The target is a DUF5666 domain-containing protein from Nitrospirota.

Target sequence: MVSRLLLLTCFLISTTASAQDGGRHVLGTVTAIDEKHIEVRTPKGAAVSVKLTKQARFKDKDNPRSTEPPAVGDRVIIEATKENKILIAREVHYSSAAKKALLAAP

Starting binder sequence: DREEIRRILRRLKERLIDLMFRLFDILDDIQEILNRIQNRRRRRRRRNRRQRQQQGGGAAAIVAAIMITIIMRLMDILDAILTAIIALLND

Co-folded model of the target and the binder:
Amino acid sequence: MVSRLLLLTCFLISTTASAQDGGRHVLGTVTAIDEKHIEVRTPKGAAVSVKLTKQARFKDKDNPRSTEPPAVGDRVIIEATKENKILIAREVHYSSAAKKALLAAP
Amino acid sequence: DREEIRRILRRLKERLIDLMFRLFDILDDIQEILNRIQNRRRRRRRRNRRQRQQQGGGAAAIVAAIMITIIMRLMDILDAILTAIIALLND
Repeated sequence: MVSRLLLLTCFLISTTASAQDGGRHVLGTVTAIDEKHIEVRTPKGAAVSVKLTKQARFKDKDNPRSTEPPAVGDRVIIEATKENKILIAREVHYSSAAKKALLAAP
Repeated sequence: DREEIRRILRRLKERLIDLMFRLFDILDDIQEILNRIQNRRRRRRRRNRRQRQQQGGGAAAIVAAIMITIIMRLMDILDAILTAIIALLND
């Protein structure tokens, strides 16, 4: 039992050095959104701005046919590429299931 | 067969995204628990009553902080796996 906790702790410590690969995914809560940018607060508290282009797609996990963008306060996972030190959104996944989970919360 | 592999990778991508949302929900629940612990400690300070209290109230907050750290590390690992899957799909 103790040796399993030690292995988990060592593994978690080892992975901290690789955490900030921020050119691929941005996850968190939307703090601001407009036609050109989406701002997200990560679980670590960092504010990240991602540029929206015409190629960006919004996907509601609960309603795939929706084309509506996420609202401020929604949880998102943004697939982004990093070009010239700028994050550009390719696909924005947001979850109305998280909104349904709040409404149906035990 | 390349089409089937791509279909499997797309399905795996969708499952990983769903898992990350579920971890985000769990993280939110733990933060709520931590906030409730902190609010109870503030109420006891305001009452300024001499009660014989167990000095164990801090243990629950420490456990919550450890769980948050673990969950954030898991989300980092899932992000790396998801990045690899997307790279394979773009090839």

All structures and binding effects described here are predicted by computation, and none has been measured in a laboratory.

The first candidate is F24T+L82R+I86N. Predicted binding against the starting design, which serves as the reference: weaker. In the reference, F24 on binder helix 1 rests on target L27, G28, P43 and R75. On helix 2, L82 and I86 lie against target H25, with I86 also reaching target E79. The candidate has no reliable bound structure. Making these hydrophobic side chains polar probably removes useful packing, though their separate effects are unknown.

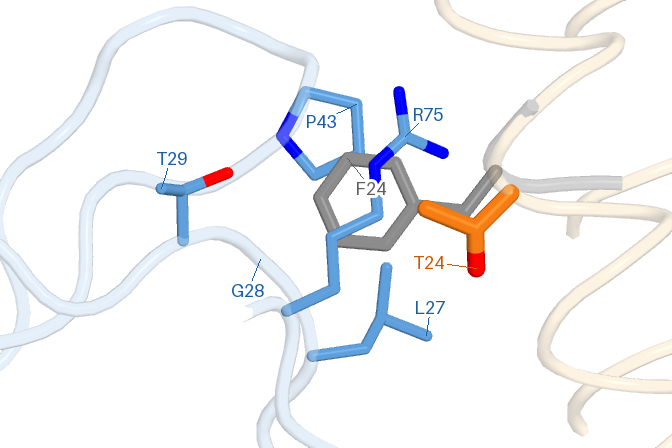
F24T beside target L27, G28, T29, P43 and R75, with the old side chain in gray, the new one in orange and target residues in blue. Dashes in these pictures mark polar contacts in a single prediction; a bond that most other predictions lack is treated as absent in the text.

F24W+L27I+I70V leaves the binder's predicted hold on the target about as it was. W24 covers the same target residues as F24, suggesting room for a larger aromatic ring. Binder I27 gives up the leucine's contact with target P43, and binder M75 loses target L27. Position 70 makes no lasting contact either way.

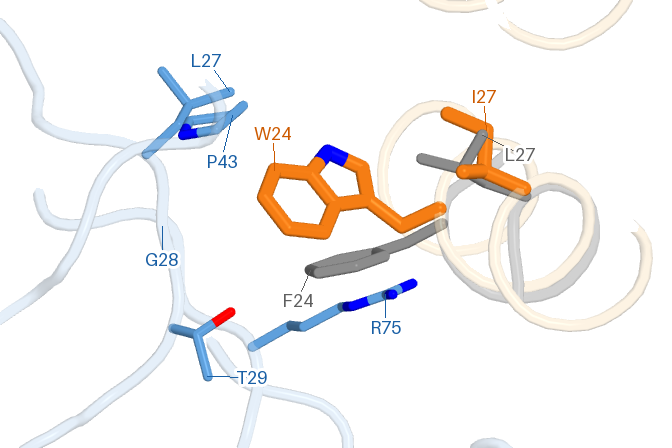
F24W+L27I near target L27, G28, T29, P43 and R75, with the old binder laid onto the new pose.

Versus the reference, D25N+L82F is predicted to bind about equally well. Binder D25 forms a salt bridge with target R75, which the neutral asparagine only grazes. F82 lies against target H25 as the leucine does. The bridge seems dispensable, unless the new ring makes up for it.

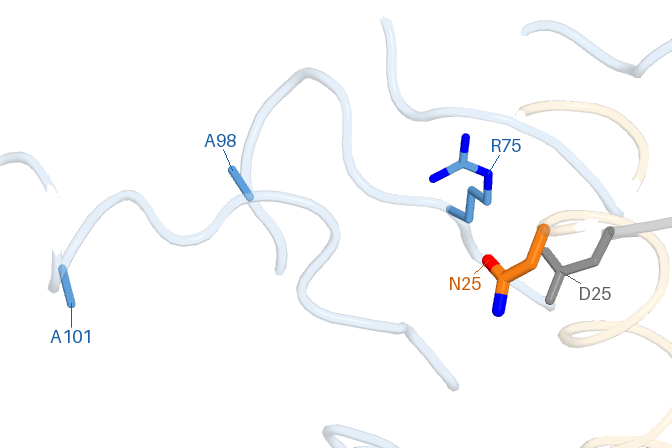
D25N with target R75, A98 and A101.

With E14Y+I70V, the modelled binder grips the target about the same. Binder position 14 trades a glancing contact with target K61 for one with K59. V70 brushes target T9 and L12, where I70 has no steady partner. Both sites appear too peripheral to matter much.

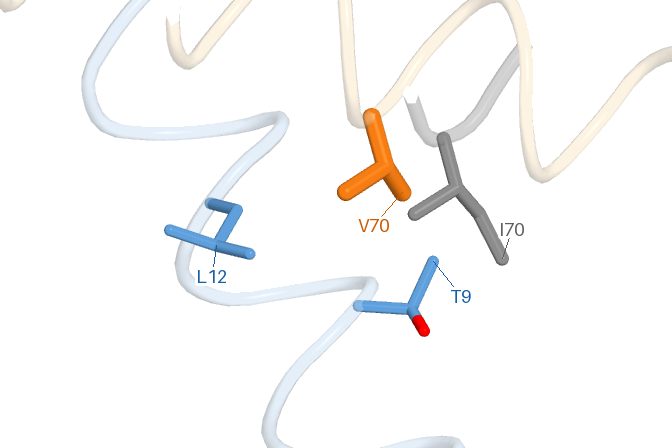
I70V with target T9 and L12.

The computed effect of A60L+R73Q on binding, judged against the reference, is neutral. Position 60 on binder helix 2 stays clear of the target. R73 skims target T16, whereas Q73 settles against target L12, a contact that brings no evident benefit.

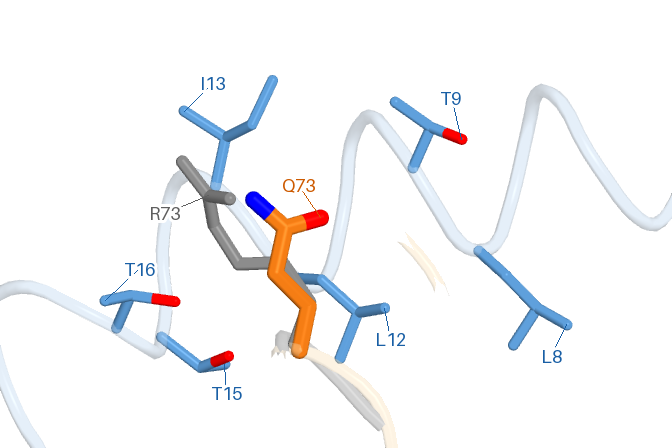
R73Q with target L8, T9, L12, I13, T15 and T16.

For D25F+D28S, predicted affinity stays level with the reference. Both binder aspartates form salt bridges with target R75. In their place, F25 leans on target R75 and A97, and S28 hydrogen bonds to that arginine. Packing and a neutral hydrogen bond can apparently stand in for charge pairing here.

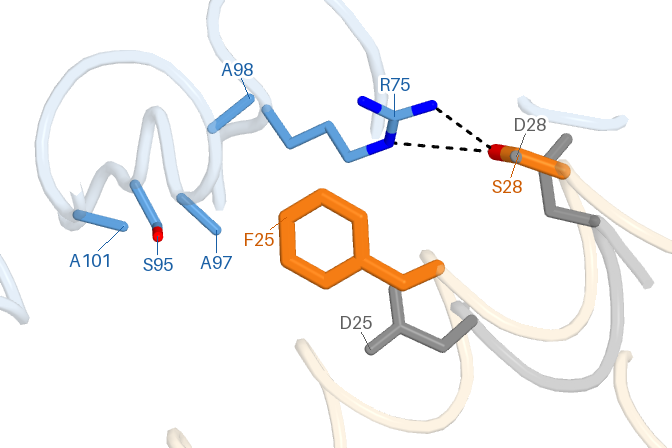
D25F+D28S with target R75, S95, A97, A98 and A101.

T83D+D91Q vs. the reference: stronger in the prediction. T83 on binder helix 2 touches target R24 and hydrogen bonds to target H25. D83 keeps both interactions and also packs against the histidine. A carboxylate plausibly suits a spot beside an arginine and a hydrogen-bond donor. Loop position 91 has no steady target contact, so D83 is the likelier cause, although it is not tested alone. Both mutations enter the reference.

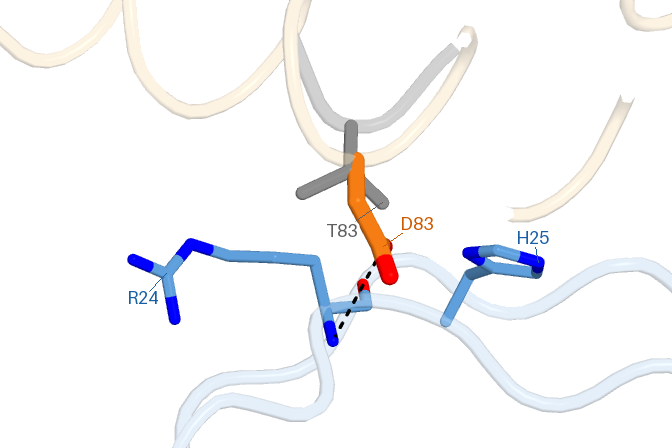
T83D with target R24 and H25.

D18E+F21H+M75R leaves the modelled hold looser than the reference's. Binder E18 loses the salt bridge that D18 makes with target K61. F21 spans target K61, R75, V76, I77, H93, Y94 and S95, while the smaller, more polar H21 retains only K61, H93 and Y94. The arginine at binder position 75 keeps the methionine's contact with target L27 and adds P43. The binder shifts: F24 moves from target G28 and P43 toward I77, and D25 loses its salt bridge. Reduced contact along helix 1 may explain the decline.

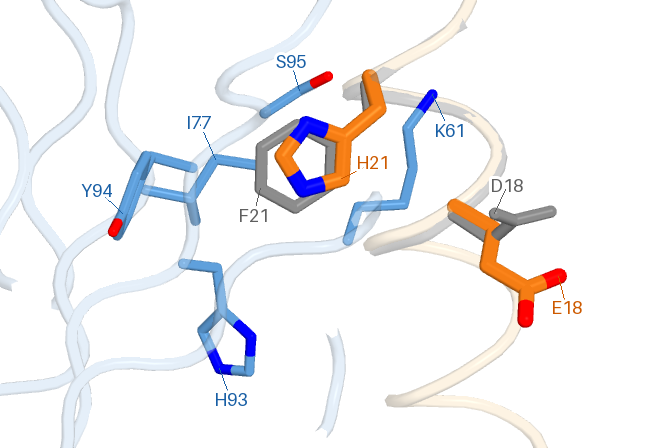
F21H+D18E near target K61, I77, H93, Y94 and S95, with the old binder laid onto the new pose.

Versus the reference, F21H+F24N is predicted to bind far worse. The two phenylalanines sit a helical turn apart and together cover the target from P43 and L27 across to I77 and Y94. With both made polar, no dependable pose emerges. This surface probably needs at least one large hydrophobic ring.

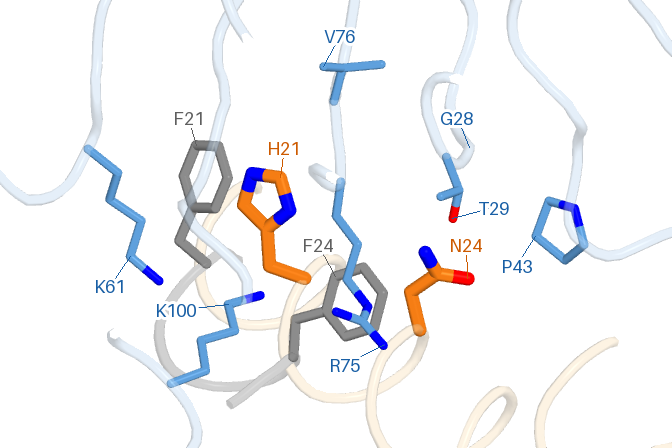
F21H+F24N with target G28, T29, P43, K61, R75, V76 and K100.

With F21H+M72I, the binder is expected to grip the target far worse than the reference does. M72 on binder helix 2 reaches target P43 and K44, which a shorter, branched isoleucine may struggle to do. The broad contact of F21 is altered at the same time. The candidate's placement is too uncertain to show which change matters more.

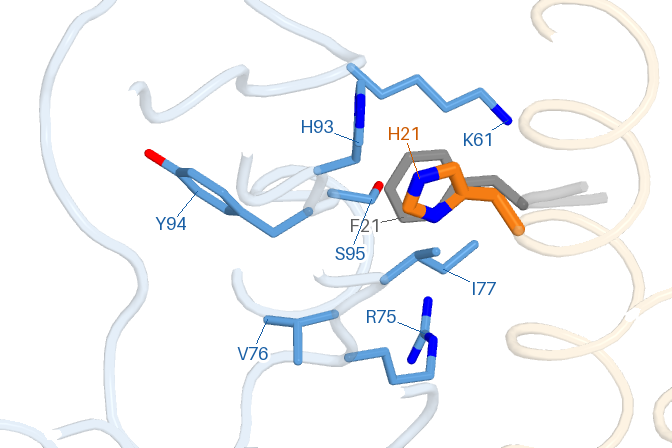
F21H with target K61, R75, V76, I77, H93, Y94 and S95.

The predicted effect of M20I+L82Y, judged against the reference, is neutral. Binder I20 keeps the methionine's contact with target I77 but drops target L27. Y82 extends beyond target H25 to R24 and E79. As the pose shifts, binder M75 and L78 gain target H25, while F24 leaves target P43 and D25 loses its salt bridge. The gains on helix 2 may offset the losses on helix 1.

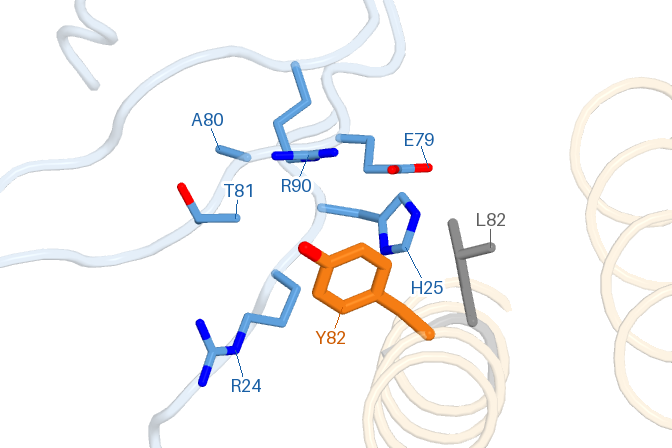
L82Y near target R24, H25, E79, A80, T81 and R90, with the old binder laid onto the new pose.

For F21H+M75Q, computed affinity falls relative to the reference. Binder H21 touches only target K61, I77 and Y94, while Q75 lies on target L27 as the methionine does. The pose moves, separating binder D18 from target K61, F24 from P43, and D25 from its salt bridge. A polar amide may also be a poorer partner for the target leucine.

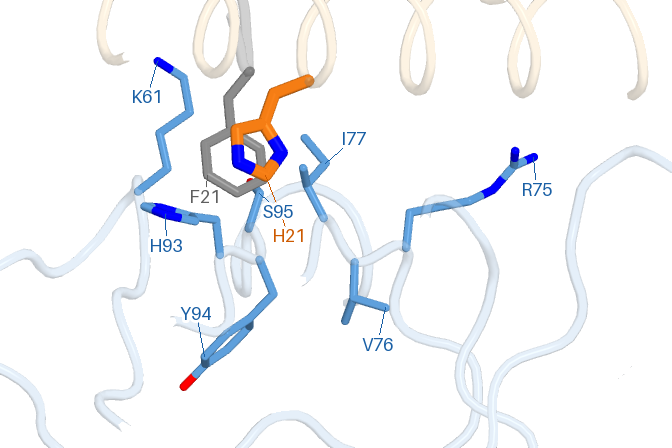
F21H with target K61, R75, V76, I77, H93, Y94 and S95.

L82H+I86D vs. the reference: far weaker in the prediction. Binder L82 rests on target H25 and I86 on target E79, and without them no trustworthy complex forms. D86 would put a negative charge beside that glutamate, so repulsion is a plausible cause, alongside lost hydrophobic packing at position 82.

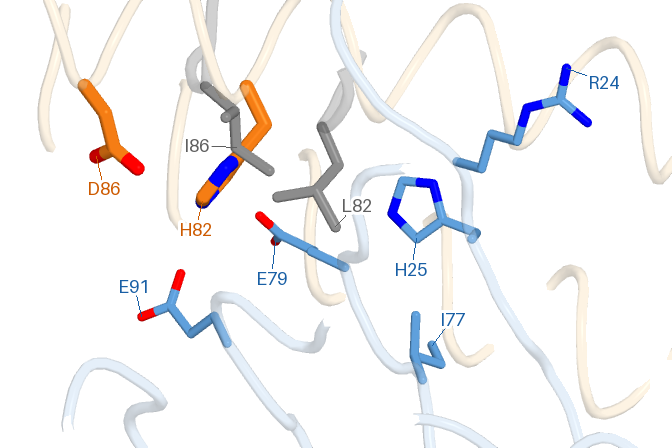
L82H+I86D with target R24, H25, I77, E79 and E91.

K13P+L27M+D79E leaves the predicted hold looser than the reference's. Proline removes the salt bridges from binder K13 to target E79 and E91, and may distort helix 1. Binder M27 loses target P43. The longer glutamate at binder position 79 lies on target L27 instead of hydrogen bonding to H25. In the shifted pose, binder I86 also leaves target E79. Any of these losses could contribute.

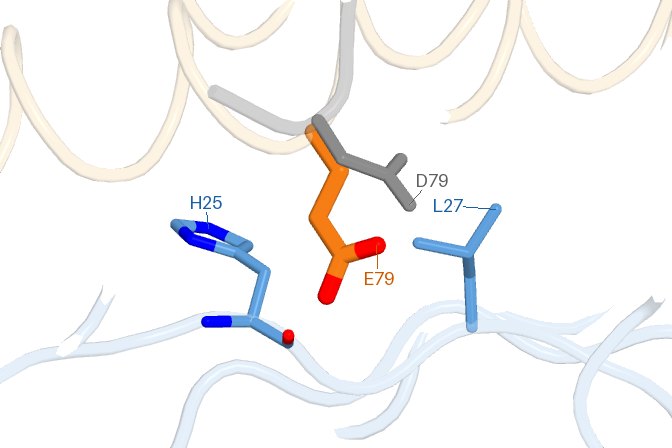
D79E near target H25 and L27, with the old binder laid onto the new pose.

Versus the reference, F21H+I33L is predicted to bind worse. Of the wide patch under binder F21, the histidine retains only target I77 and Y94. Position 33 has no steady target contact before or after, so the reduced coverage at position 21 is the likelier explanation in this background.

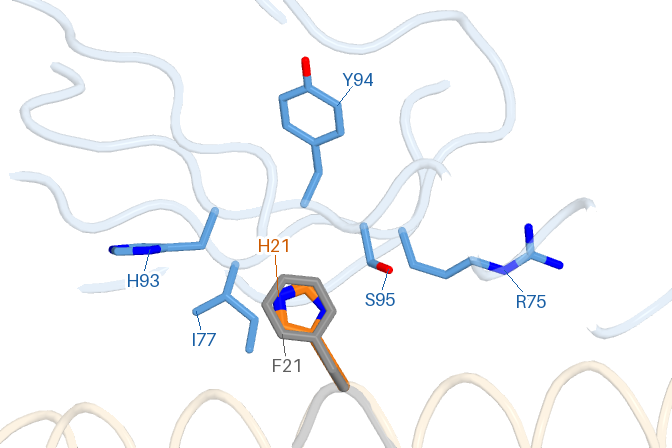
F21H near target R75, I77, H93, Y94 and S95, with the old binder laid onto the new pose.

With M20I+Q31E+I86T, the modelled binder grips the target better than the reference does. I20 this time holds both target L27 and I77, as the methionine does, and position 31 stays out of contact. T86 keeps target E79 and adds H25; small and uncharged, with both a methyl and a hydroxyl, threonine may suit this polar edge. The pose shifts so that binder I17 meets target I77, binder D79 meets target L27, and D83 hydrogen bonds to the backbone of target H25. The salt bridges from binder K13 to target E91 and from binder D25 to target R75 disappear. No mutation can be credited alone, and all three pass into the reference.

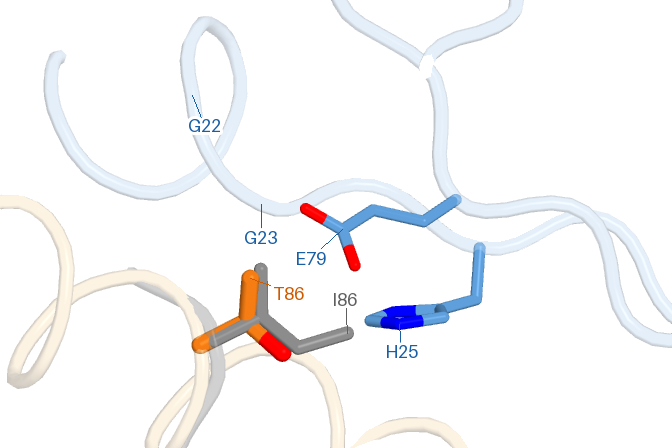
I86T near target G22, G23, H25 and E79, with the old binder laid onto the new pose.

The predicted effect of F21H+E32V, judged against this reference, is an improvement. Binder H21 touches target K61, I77, H93 and Y94, still a smaller patch than the phenylalanine's, and position 32 has no steady target contact. Binder F24 trades target G28 for I77, I17 leaves I77, and binder M75 gains target P43. The contacts do not clearly explain the gain. Every earlier candidate with F21H fares worse, so the result may depend on the preceding mutations or on V32. Both mutations are kept.

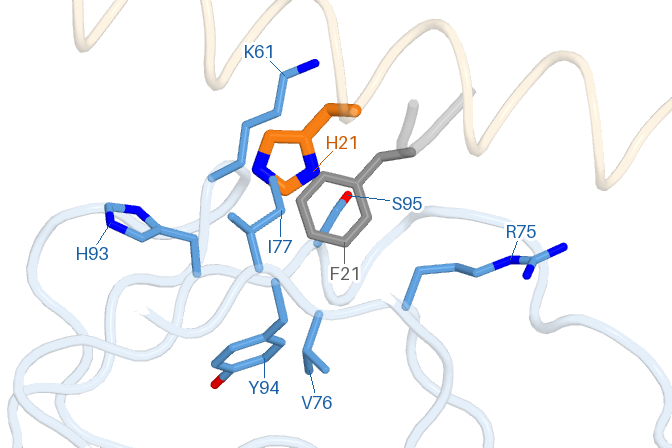
F21H with target K61, R75, V76, I77, H93, Y94 and S95.

This candidate is the best overall. It carries M20I+F21H+Q31E+E32V+T83D+I86T+D91Q, has a confidently modelled interface, and is predicted to bind far better than the starting design.

Final binder sequence: DREEIRRILRRLKERLIDLIHRLFDILDDIEVILNRIQNRRRRRRRRNRRQRQQQGGGAAAIVAAIMITIIMRLMDILDAILDAITALLNQ

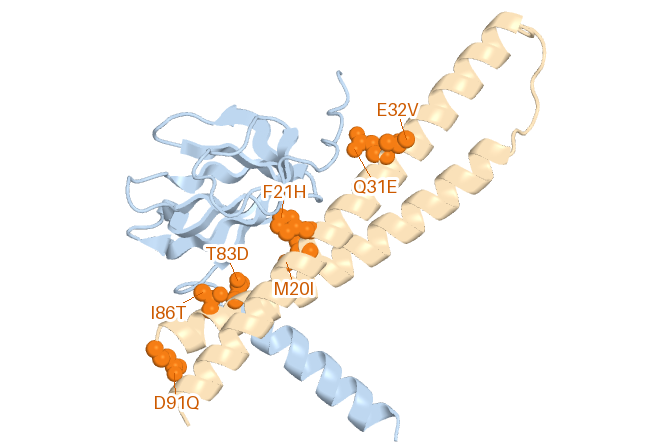
The whole final complex, with the target in pale blue, the binder in pale orange and side chains that differ from the start as orange spheres.

The predictions favor a hydrophobic center over target L27, V76 and I77, built from an aromatic residue at binder position 24 and isoleucine or methionine at 20. Position 21 carries a ring against target K61, I77, H93 and Y94: phenylalanine works in the earlier backgrounds, and histidine is favored only alongside the other final mutations. Binder M72 and M75 extend the packing to target P43.

Around target R24 and H25, the favored arrangement is aspartate at binder position 83, leucine or a hydrophobic aromatic at 82, and threonine at 86. Salt bridges border the final interface, joining binder K13, D18, D28 and D76 to target E79, K61, R75 and K44 respectively, though the pairing with R75 appears replaceable.

The predictions argue against a small polar residue at binder position 24, polar residues at both 82 and 86 (especially an acid facing target E79), and proline at 13. Replacing M72 or M75 also accompanies weaker predicted binding. Each of these warnings comes from combined mutations, so none is established for a single substitution.